# A minibinder on the loops of a HAD family hydrolase

The surface this binder covers is a patch of loops on a HAD family hydrolase from Chloroflexota, mixing aromatic, aliphatic and acidic side chains. The binder, 70 residues long, meets it with two helices and a loop.

Target sequence: MRLKIFFDVDYTILAVDNSLRPGTRDTFEKLISDGHDVYIWSGVGLRNAEIRHHDLQDLVSGVYRKPIQNYVAGLLEFDVPHWPDFVIDDYPEIVETFGGVVCQPYYFRSASDDEMERIYGIISEFAETGESAQVGYRAATNGRPPTQE

Starting binder: QPLNLDFDGPLTEVEQAAFIAEAARLRAAGSPEARRQLNELFRLGAAVESGEPLSPAEKERLREFLRRHQ

Backbone model:
Amino acid sequence: MRLKIFFDVDYTILAVDNSLRPGTRDTFEKLISDGHDVYIWSGVGLRNAEIRHHDLQDLVSGVYRKPIQNYVAGLLEFDVPHWPDFVIDDYPEIVETFGGVVCQPYYFRSASDDEMERIYGIISEFAETGESAQVGYRAATNGRPPTQE
Amino acid sequence: QPLNLDFDGPLTEVEQAAFIAEAARLRAAGSPEARRQLNELFRLGAAVESGEPLSPAEKERLREFLRRHQ
């Protein structure tokens, strides 16, 4: 299954000091190799500068504003042209809306942090089976509309 | 390790644990005031971890956040 995967930025892939969570680049590369599209979004605005700082721009198919409430209507409001098939975020409400993984927040640099590897495993299981039993996985409350891609 | 309440460098492991606990407390509270405090906590943490100087008032504010957990 090809997925449009949306990653939040703060405390999902970047720490408080904007350092990149271990394994982020490798995970994006593996997701693309698996045939998925990777997107970035944030409630604070467009984070292109941070993506460029970390040399991730060639791995990311788009950068958008993230709705912070009214998530489905927020896609139209913020001109997000893709349905999020899978969302990675440390806050559960948006993950429960679209389906995805509620990740452990990443506040401080930690070379031993392995959450990105765990997230990749969950995405891979979901892409193959349509579900996961792993901690943090949430099934979508709102499915993709039949005519939207 | 004892808390480094001078904030002259990045947060120590003990200070990071206090930061994480305070962030979790404020997220669970969820009120508009708690959200404002959480944003303040993140801004102070970002400044310390980036090496930006904190004013004496900002240092005292960060101490207030972290002392609850030590």

The structures and binding effects here are all computed, and only experiments could confirm them.

The covered target residues include Tyr11, Val16, Asp17, Asp90, Tyr91, Tyr107 and Phe108. Every mutation is in the binder, and each variant is built from and compared with the working design, the best found up to that point.

## The surface around Tyr107

Q: Ala23 rests against target Tyr107, and Gly45 grazes target Val16. With alanine 23 to lysine and glycine 45 to aspartate, is predicted binding tightened or loosened?

A: Loosened greatly, by the look of it. No reliable pose emerges. Long, charged side chains may fit poorly in these tight spots, though either mutation could be responsible.

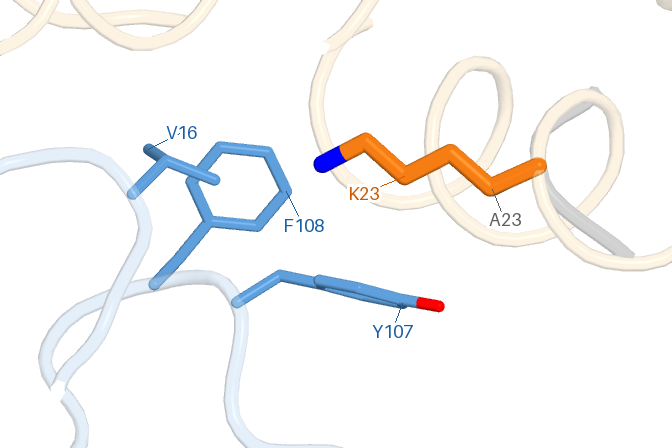
Alanine 23 to lysine, laid onto the earlier pose near target Val16, Tyr107 and Phe108, with the old side chain gray, the new orange and target residues blue. In every panel, a dashed line is a polar contact in that particular model; the text follows the consensus of the predictions, so the two can differ.

Q: Phe19 contacts target Val16 and Phe108; Phe42 contacts target Tyr11 and Tyr107. Say whether phenylalanine 19 to leucine with phenylalanine 42 to tryptophan raises predicted binding.

A: It doesn't; it lowers it. Leu19 only brushes Phe108, while Trp42 trades Tyr11 for Val16 and Phe108. Binder Ala46 gains Val16, but Ala23 and Arg27 lose Tyr107. Shrinking one side chain and enlarging another probably unsettles the fit.

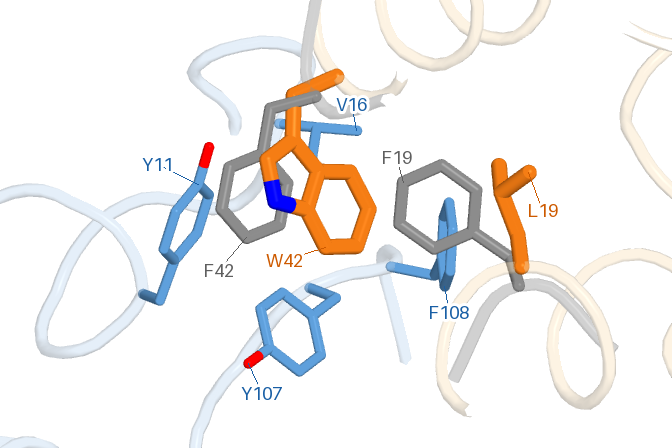
Phenylalanine 42 to tryptophan and phenylalanine 19 to leucine, with target Tyr11, Val16, Tyr107 and Phe108.

Q: Ala23 and Phe42 share target Tyr107, and Phe42 also meets target Tyr11. What is the expected effect of alanine 23 to glycine with phenylalanine 42 to methionine?

A: Expected to diminish binding sharply. The binder cannot be placed with confidence. Losing both a methyl group and a ring may leave Tyr107 poorly covered, and glycine tends to weaken helices.

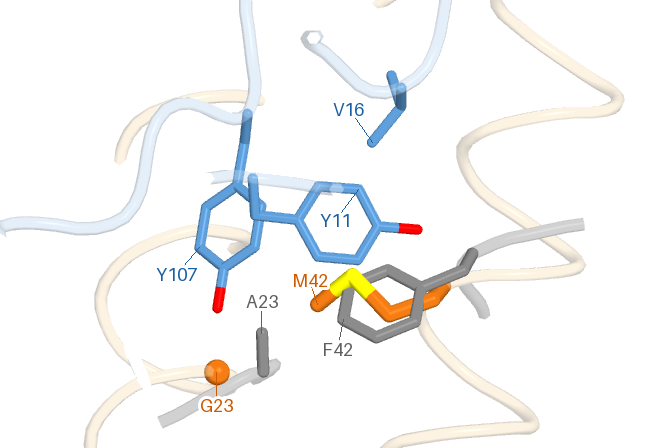
Phenylalanine 42 to methionine and alanine 23 to glycine, with target Tyr11, Val16 and Tyr107.

Q: Phe42 lies against target Tyr11 and Tyr107, and Gly45 skims target Val16. Does phenylalanine 42 to tyrosine with glycine 45 to alanine disrupt the modelled association?

A: No, it is promoted, and this becomes the working design. Tyr42 keeps both contacts and hydrogen-bonds to Tyr107, while binder Arg27 loses its bond to that residue. Ala45 makes no lasting contact but may steady the second helix. Either mutation could supply the gain.

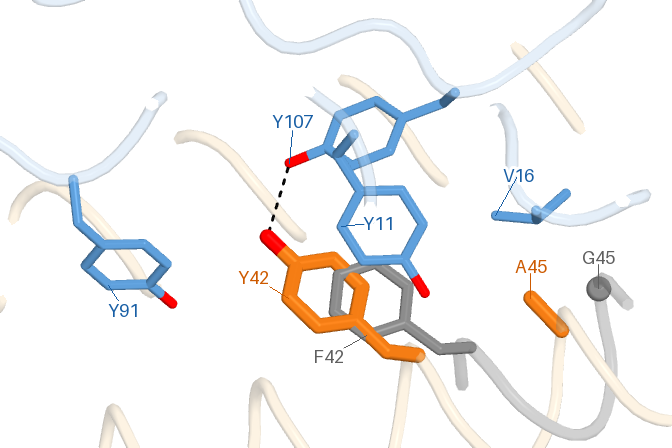
Phenylalanine 42 to tyrosine and glycine 45 to alanine, with target Tyr11, Val16, Tyr91 and Tyr107.

## The binder's periphery and second helix

Q: Neither Leu5, in a loop, nor Val14, in the first helix, keeps contact with the target. True or false: leucine 5 to serine with valine 14 to alanine costs predicted binding.

A: False; predicted binding improves, and both mutations are kept. The new residues also stay clear of the target, so contacts don't explain this. Alanine's preference for helices might contribute.

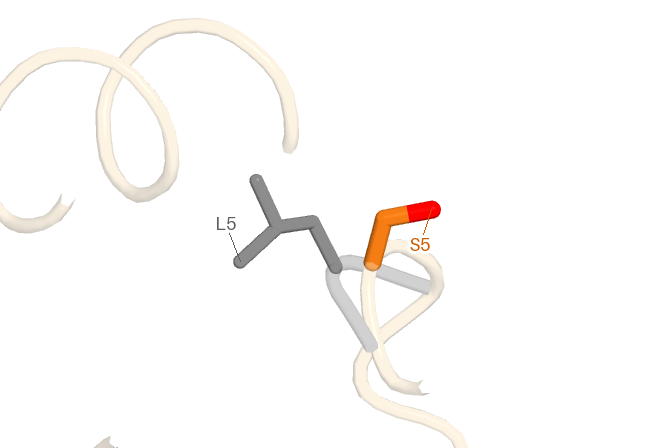
Leucine 5 to serine, with no target residue close enough to draw.

Q: Tyr42 touches target Tyr11 and hydrogen-bonds to target Tyr107; Ala46 just reaches target Val16. With tyrosine 42 to leucine and alanine 46 to leucine, is modelled binding tightened or loosened?

A: Much loosened, it appears. Leu42 touches both tyrosines without the hydrogen bond, and Leu46 presses against Val16. The added bulk at 46 may crowd the interface, though this pair alone cannot show that.

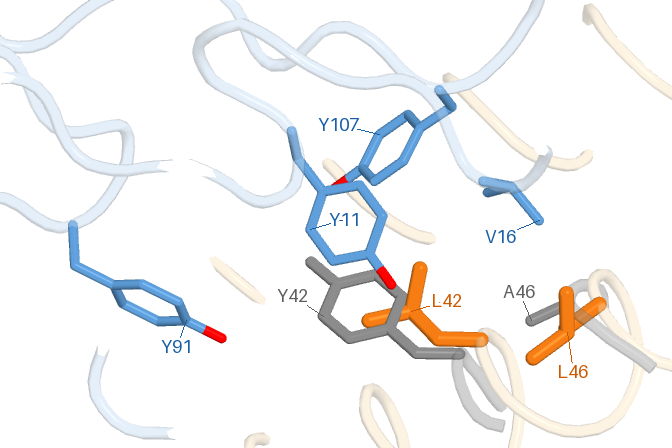
Tyrosine 42 to leucine and alanine 46 to leucine, with target Tyr11, Val16, Tyr91 and Tyr107.

Q: Ser31 sits in a loop without lasting target contact, and Tyr42 holds the same two target tyrosines. Say whether serine 31 to threonine with tyrosine 42 to leucine raises predicted binding.

A: It doesn't; the prediction is about flat, and the working design stays. Thr31 adds no contact, and Leu42 again covers both rings. The hydrogen bond thus seems dispensable, which points to Leu46 as the previous variant's problem.

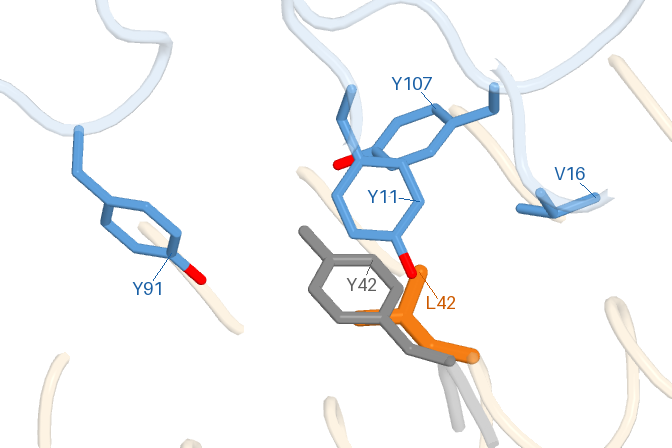
Tyrosine 42 to leucine, with target Tyr11, Val16, Tyr91 and Tyr107.

## The Phe108 side

Q: Leu11, in a loop, and Gln16, in the first helix, both contact target Phe108. What is the expected effect of leucine 11 to glutamate with glutamine 16 to leucine?

A: Expected to diminish binding severely. The pose changes, and neither new residue holds on to the target. Glutamate is a poor partner for a nonpolar ring, but Leu16 may share the blame.

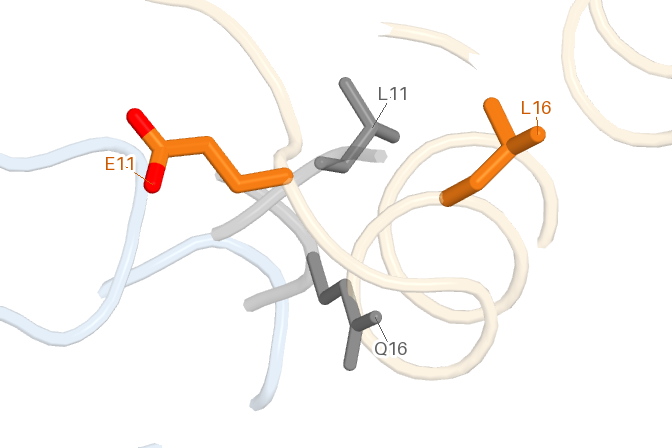
Leucine 11 to glutamate and glutamine 16 to leucine, the old binder laid onto the new pose, with no target residue close enough to draw.

Q: Tyr42 meets target Tyr11 and Tyr107. Glu49 contacts target Val16, Phe108 and the like-charged Asp17. Does tyrosine 42 to leucine with glutamate 49 to tryptophan disrupt the modelled association?

A: Yes, badly. Leu42 again lacks the hydrogen bond, while Trp49 keeps all three neighbours and removes the like charge. Since Leu42 was tolerated before, the bulky tryptophan is the likelier cause.

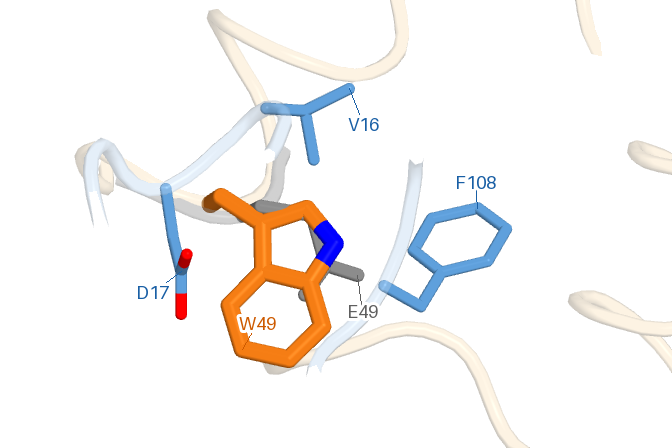
Glutamate 49 to tryptophan, with target Val16, Asp17 and Phe108.

## Around Asp90 and Phe108

Q: Arg27 forms a salt bridge and a backbone hydrogen bond with target Asp90, touches target Tyr91 and, in this model, again bonds to target Tyr107. Ser50 has no stable contact. True or false: arginine 27 to lysine with serine 50 to threonine costs predicted binding.

A: False; the prediction improves, giving a new working design. Lys27 gives up Tyr107 but keeps Tyr91 and both Asp90 bonds. Thr50 reaches target Asp17, binder Ala46 settles against target Val16, and binder Glu49 no longer crowds Asp17's charge. Any of these could help.

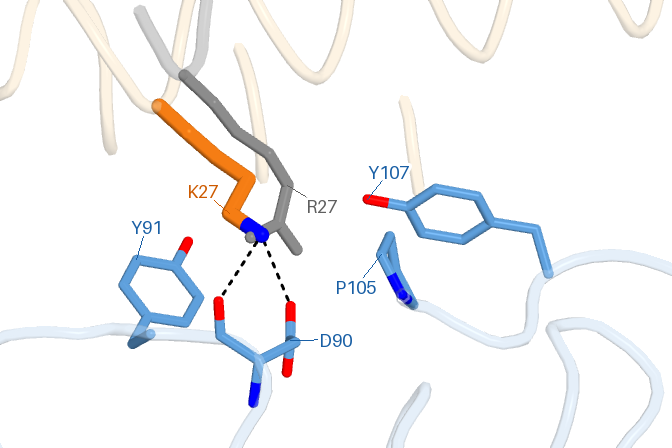
Arginine 27 to lysine, with target Asp90, Tyr91, Pro105 and Tyr107.

Q: Gln16 leans on target Phe108, and Lys27 engages target Asp90 and Tyr91. With glutamine 16 to glycine and lysine 27 to arginine, is predicted binding tightened or loosened?

A: Loosened considerably, it seems. Gly16 hardly reaches Phe108. Arg27 keeps the salt bridge and bonds to Tyr107, but loses the Asp90 backbone bond. Arginine served in earlier designs, so suspicion falls more on glycine, which removes contact and may soften the helix.

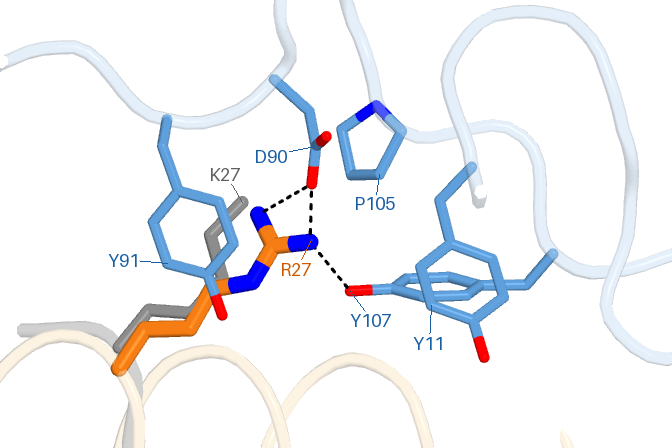
Lysine 27 to arginine, with target Tyr11, Asp90, Tyr91, Pro105 and Tyr107.

Q: From those same contacts, say whether glutamine 16 to tyrosine with lysine 27 to arginine raises predicted binding.

A: It doesn't; it lowers it steeply, and the binder sits differently. Tyr16 now meets target Asn18, Ala49, Glu50 and His53, while Arg27 pairs with target Asp10, close to the like charge of target Arg47. Perhaps tyrosine is too large for glutamine's place.

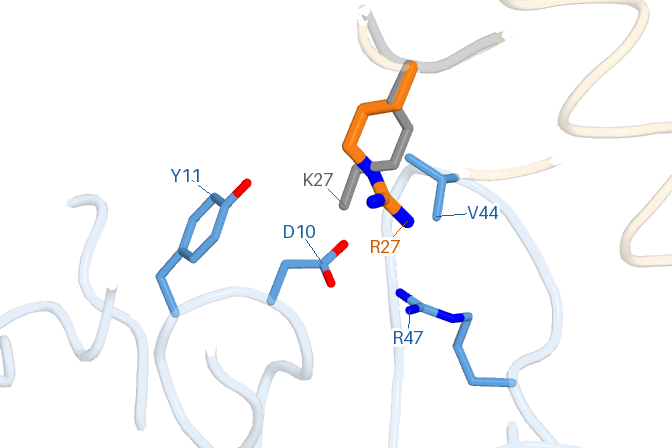
Lysine 27 to arginine, the old binder laid onto the new pose, with target Asp10, Tyr11, Val44 and Arg47.

Q: Leu11 touches target Phe108, while Arg35, in the second helix, has no regular target partner. What is the expected effect of leucine 11 to phenylalanine with arginine 35 to glutamate?

A: Expected to have little effect, so neither is kept. Phe11 maintains the contact, Glu35 brushes target Tyr91, and binder Ala46 loses target Val16. Either nonpolar side chain seems adequate at 11.

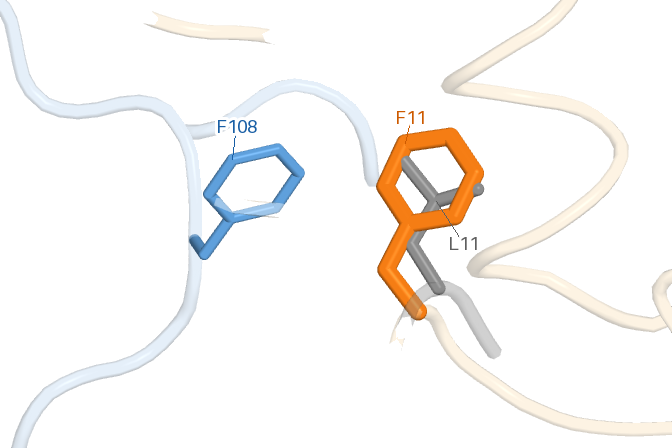
Leucine 11 to phenylalanine, with target Phe108.

## Binder position 49 and other contact points

Q: Ala23 sits against target Tyr107, and Glu49 spans target Val16 and Phe108. Does alanine 23 to serine with glutamate 49 to asparagine disrupt the modelled association?

A: Yes, strongly. Ser23 scarcely meets Tyr107, and Asn49 retains only Val16. A more polar residue at 23 and a shorter one at 49 probably both thin the aromatic contacts.

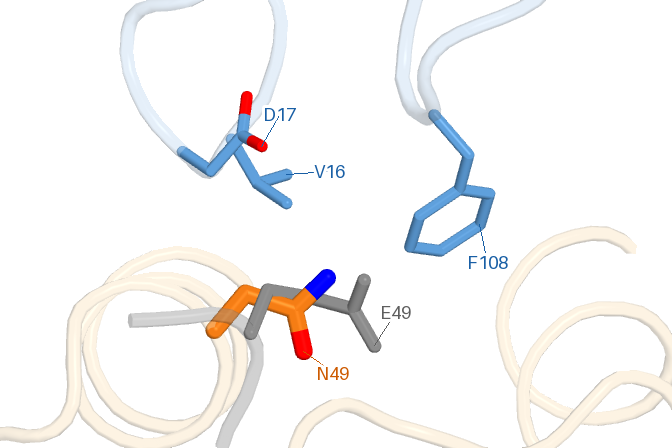
Glutamate 49 to asparagine, with target Val16, Asp17 and Phe108.

Q: Ala45 grazes target Val16, and Glu49 contacts both it and target Phe108. True or false: alanine 45 to leucine with glutamate 49 to glutamine costs predicted binding.

A: True, predicted binding falls. Both new residues touch Val16 and Phe108, but binder Ala46 loses Val16 and binder Thr50 loses target Asp17. Leu45 may prop the helix away, though the lost charge could also matter.

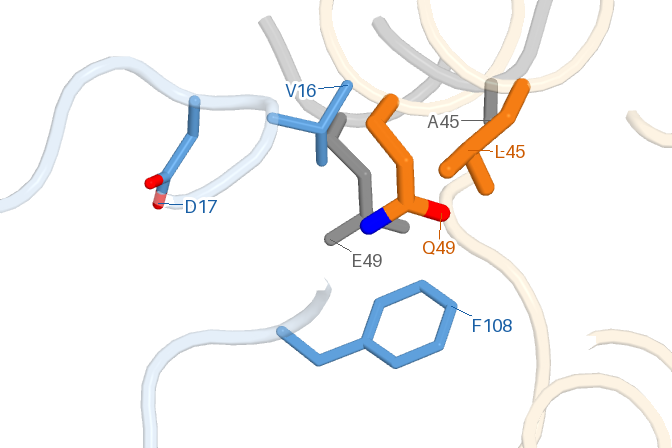
Glutamate 49 to glutamine and alanine 45 to leucine, with target Val16, Asp17 and Phe108.

Q: Leu38 lightly touches target Tyr91, and Glu49 lies across target Val16 and Phe108. With leucine 38 to isoleucine and glutamate 49 to isoleucine, is predicted binding tightened or loosened?

A: Loosened, by the look of it. Ile38 keeps the light touch, and Ile49 adds target Asp17. The contacts don't explain the loss, although isoleucine's branching suits helices less well.

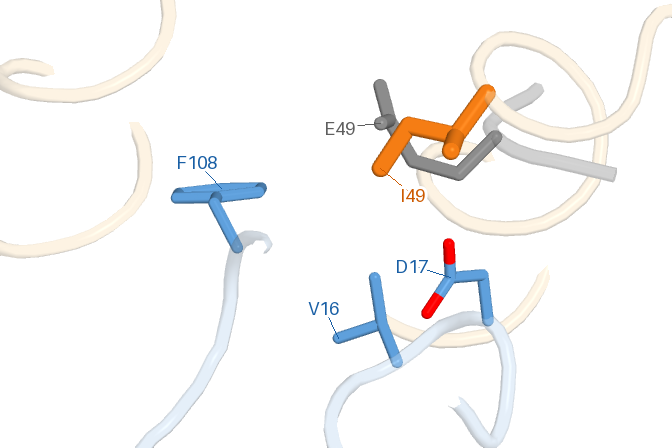
Glutamate 49 to isoleucine, with target Val16, Asp17 and Phe108.

Q: Lys27 bonds to target Asp90 beside target Tyr91; Glu49 meets target Val16 and Phe108. Say whether lysine 27 to leucine with glutamate 49 to isoleucine raises predicted binding.

A: It doesn't; it lowers it heavily. Leu27 keeps only Tyr91. Ile49 again adds target Asp17, but binder Ala46 and Thr50 lose their contacts. The drop exceeds that of the other Ile49 variant, suggesting that the Asp90 bonds matter.

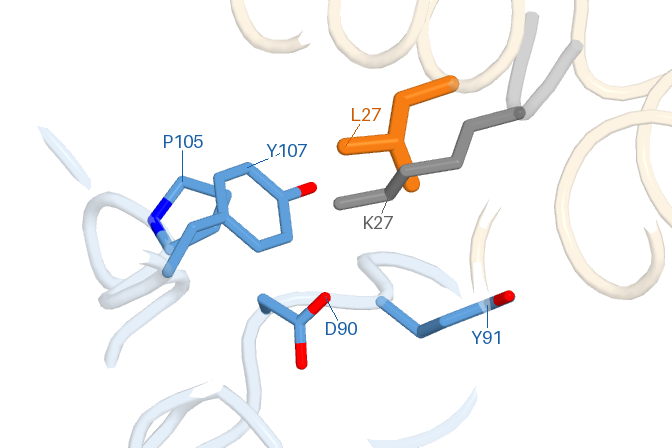
Lysine 27 to leucine, with target Asp90, Tyr91, Pro105 and Tyr107.

## The aromatic cluster

Q: Phe19 now contacts target Tyr107 and Phe108; Tyr42 touches target Tyr11 and hydrogen-bonds to Tyr107. What is the expected effect of phenylalanine 19 to tyrosine with tyrosine 42 to valine?

A: Expected to diminish binding greatly. Tyr19 keeps both neighbours, but Val42 reaches only Tyr11. Valine is probably too short to bridge the rings as leucine does, though the hydroxyl at 19 may also cost something.

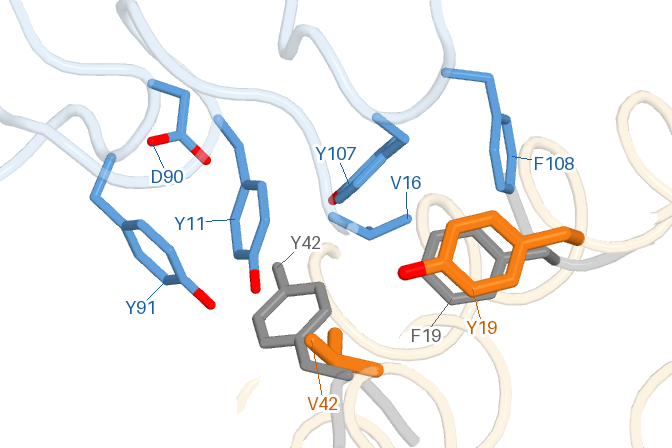
Phenylalanine 19 to tyrosine and tyrosine 42 to valine, with target Tyr11, Val16, Asp90, Tyr91, Tyr107 and Phe108.

## The whole interface

The best design overall carries leucine 5 to serine, valine 14 to alanine, arginine 27 to lysine, phenylalanine 42 to tyrosine, glycine 45 to alanine and serine 50 to threonine. It is predicted to bind far better than the start, with a confidently modelled interface.

Final binder: QPLNSDFDGPLTEAEQAAFIAEAARLKAAGSPEARRQLNELYRLAAAVETGEPLSPAEKERLREFLRRHQ

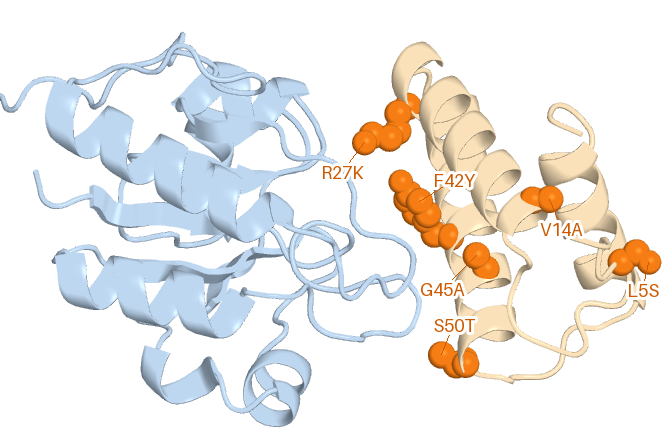
The final complex, target pale blue and binder pale orange, with side chains that differ from the start as orange spheres.

What does this target want? Mutations came in pairs, so individual preferences are inferences. The predictions favor close cover of target Tyr107 and Phe108: a nonpolar residue at binder position 11, glutamine at 16, phenylalanine at 19 and alanine at 23. Position 42 should span target Tyr11 and Tyr107, as tyrosine or leucine does. Position 27 should offer target Asp90 a positive charge, with lysine in the best design. Along target Val16 and Asp17, they favor alanines at 45 and 46, glutamate at 49 and threonine at 50.

They disfavor glycine at 16 or 23, charge at 11 or 23, bulk at 45, 46 or 49, and a short side chain at 42. On this surface, a larger side chain that touches more of the target often comes with weaker predicted binding.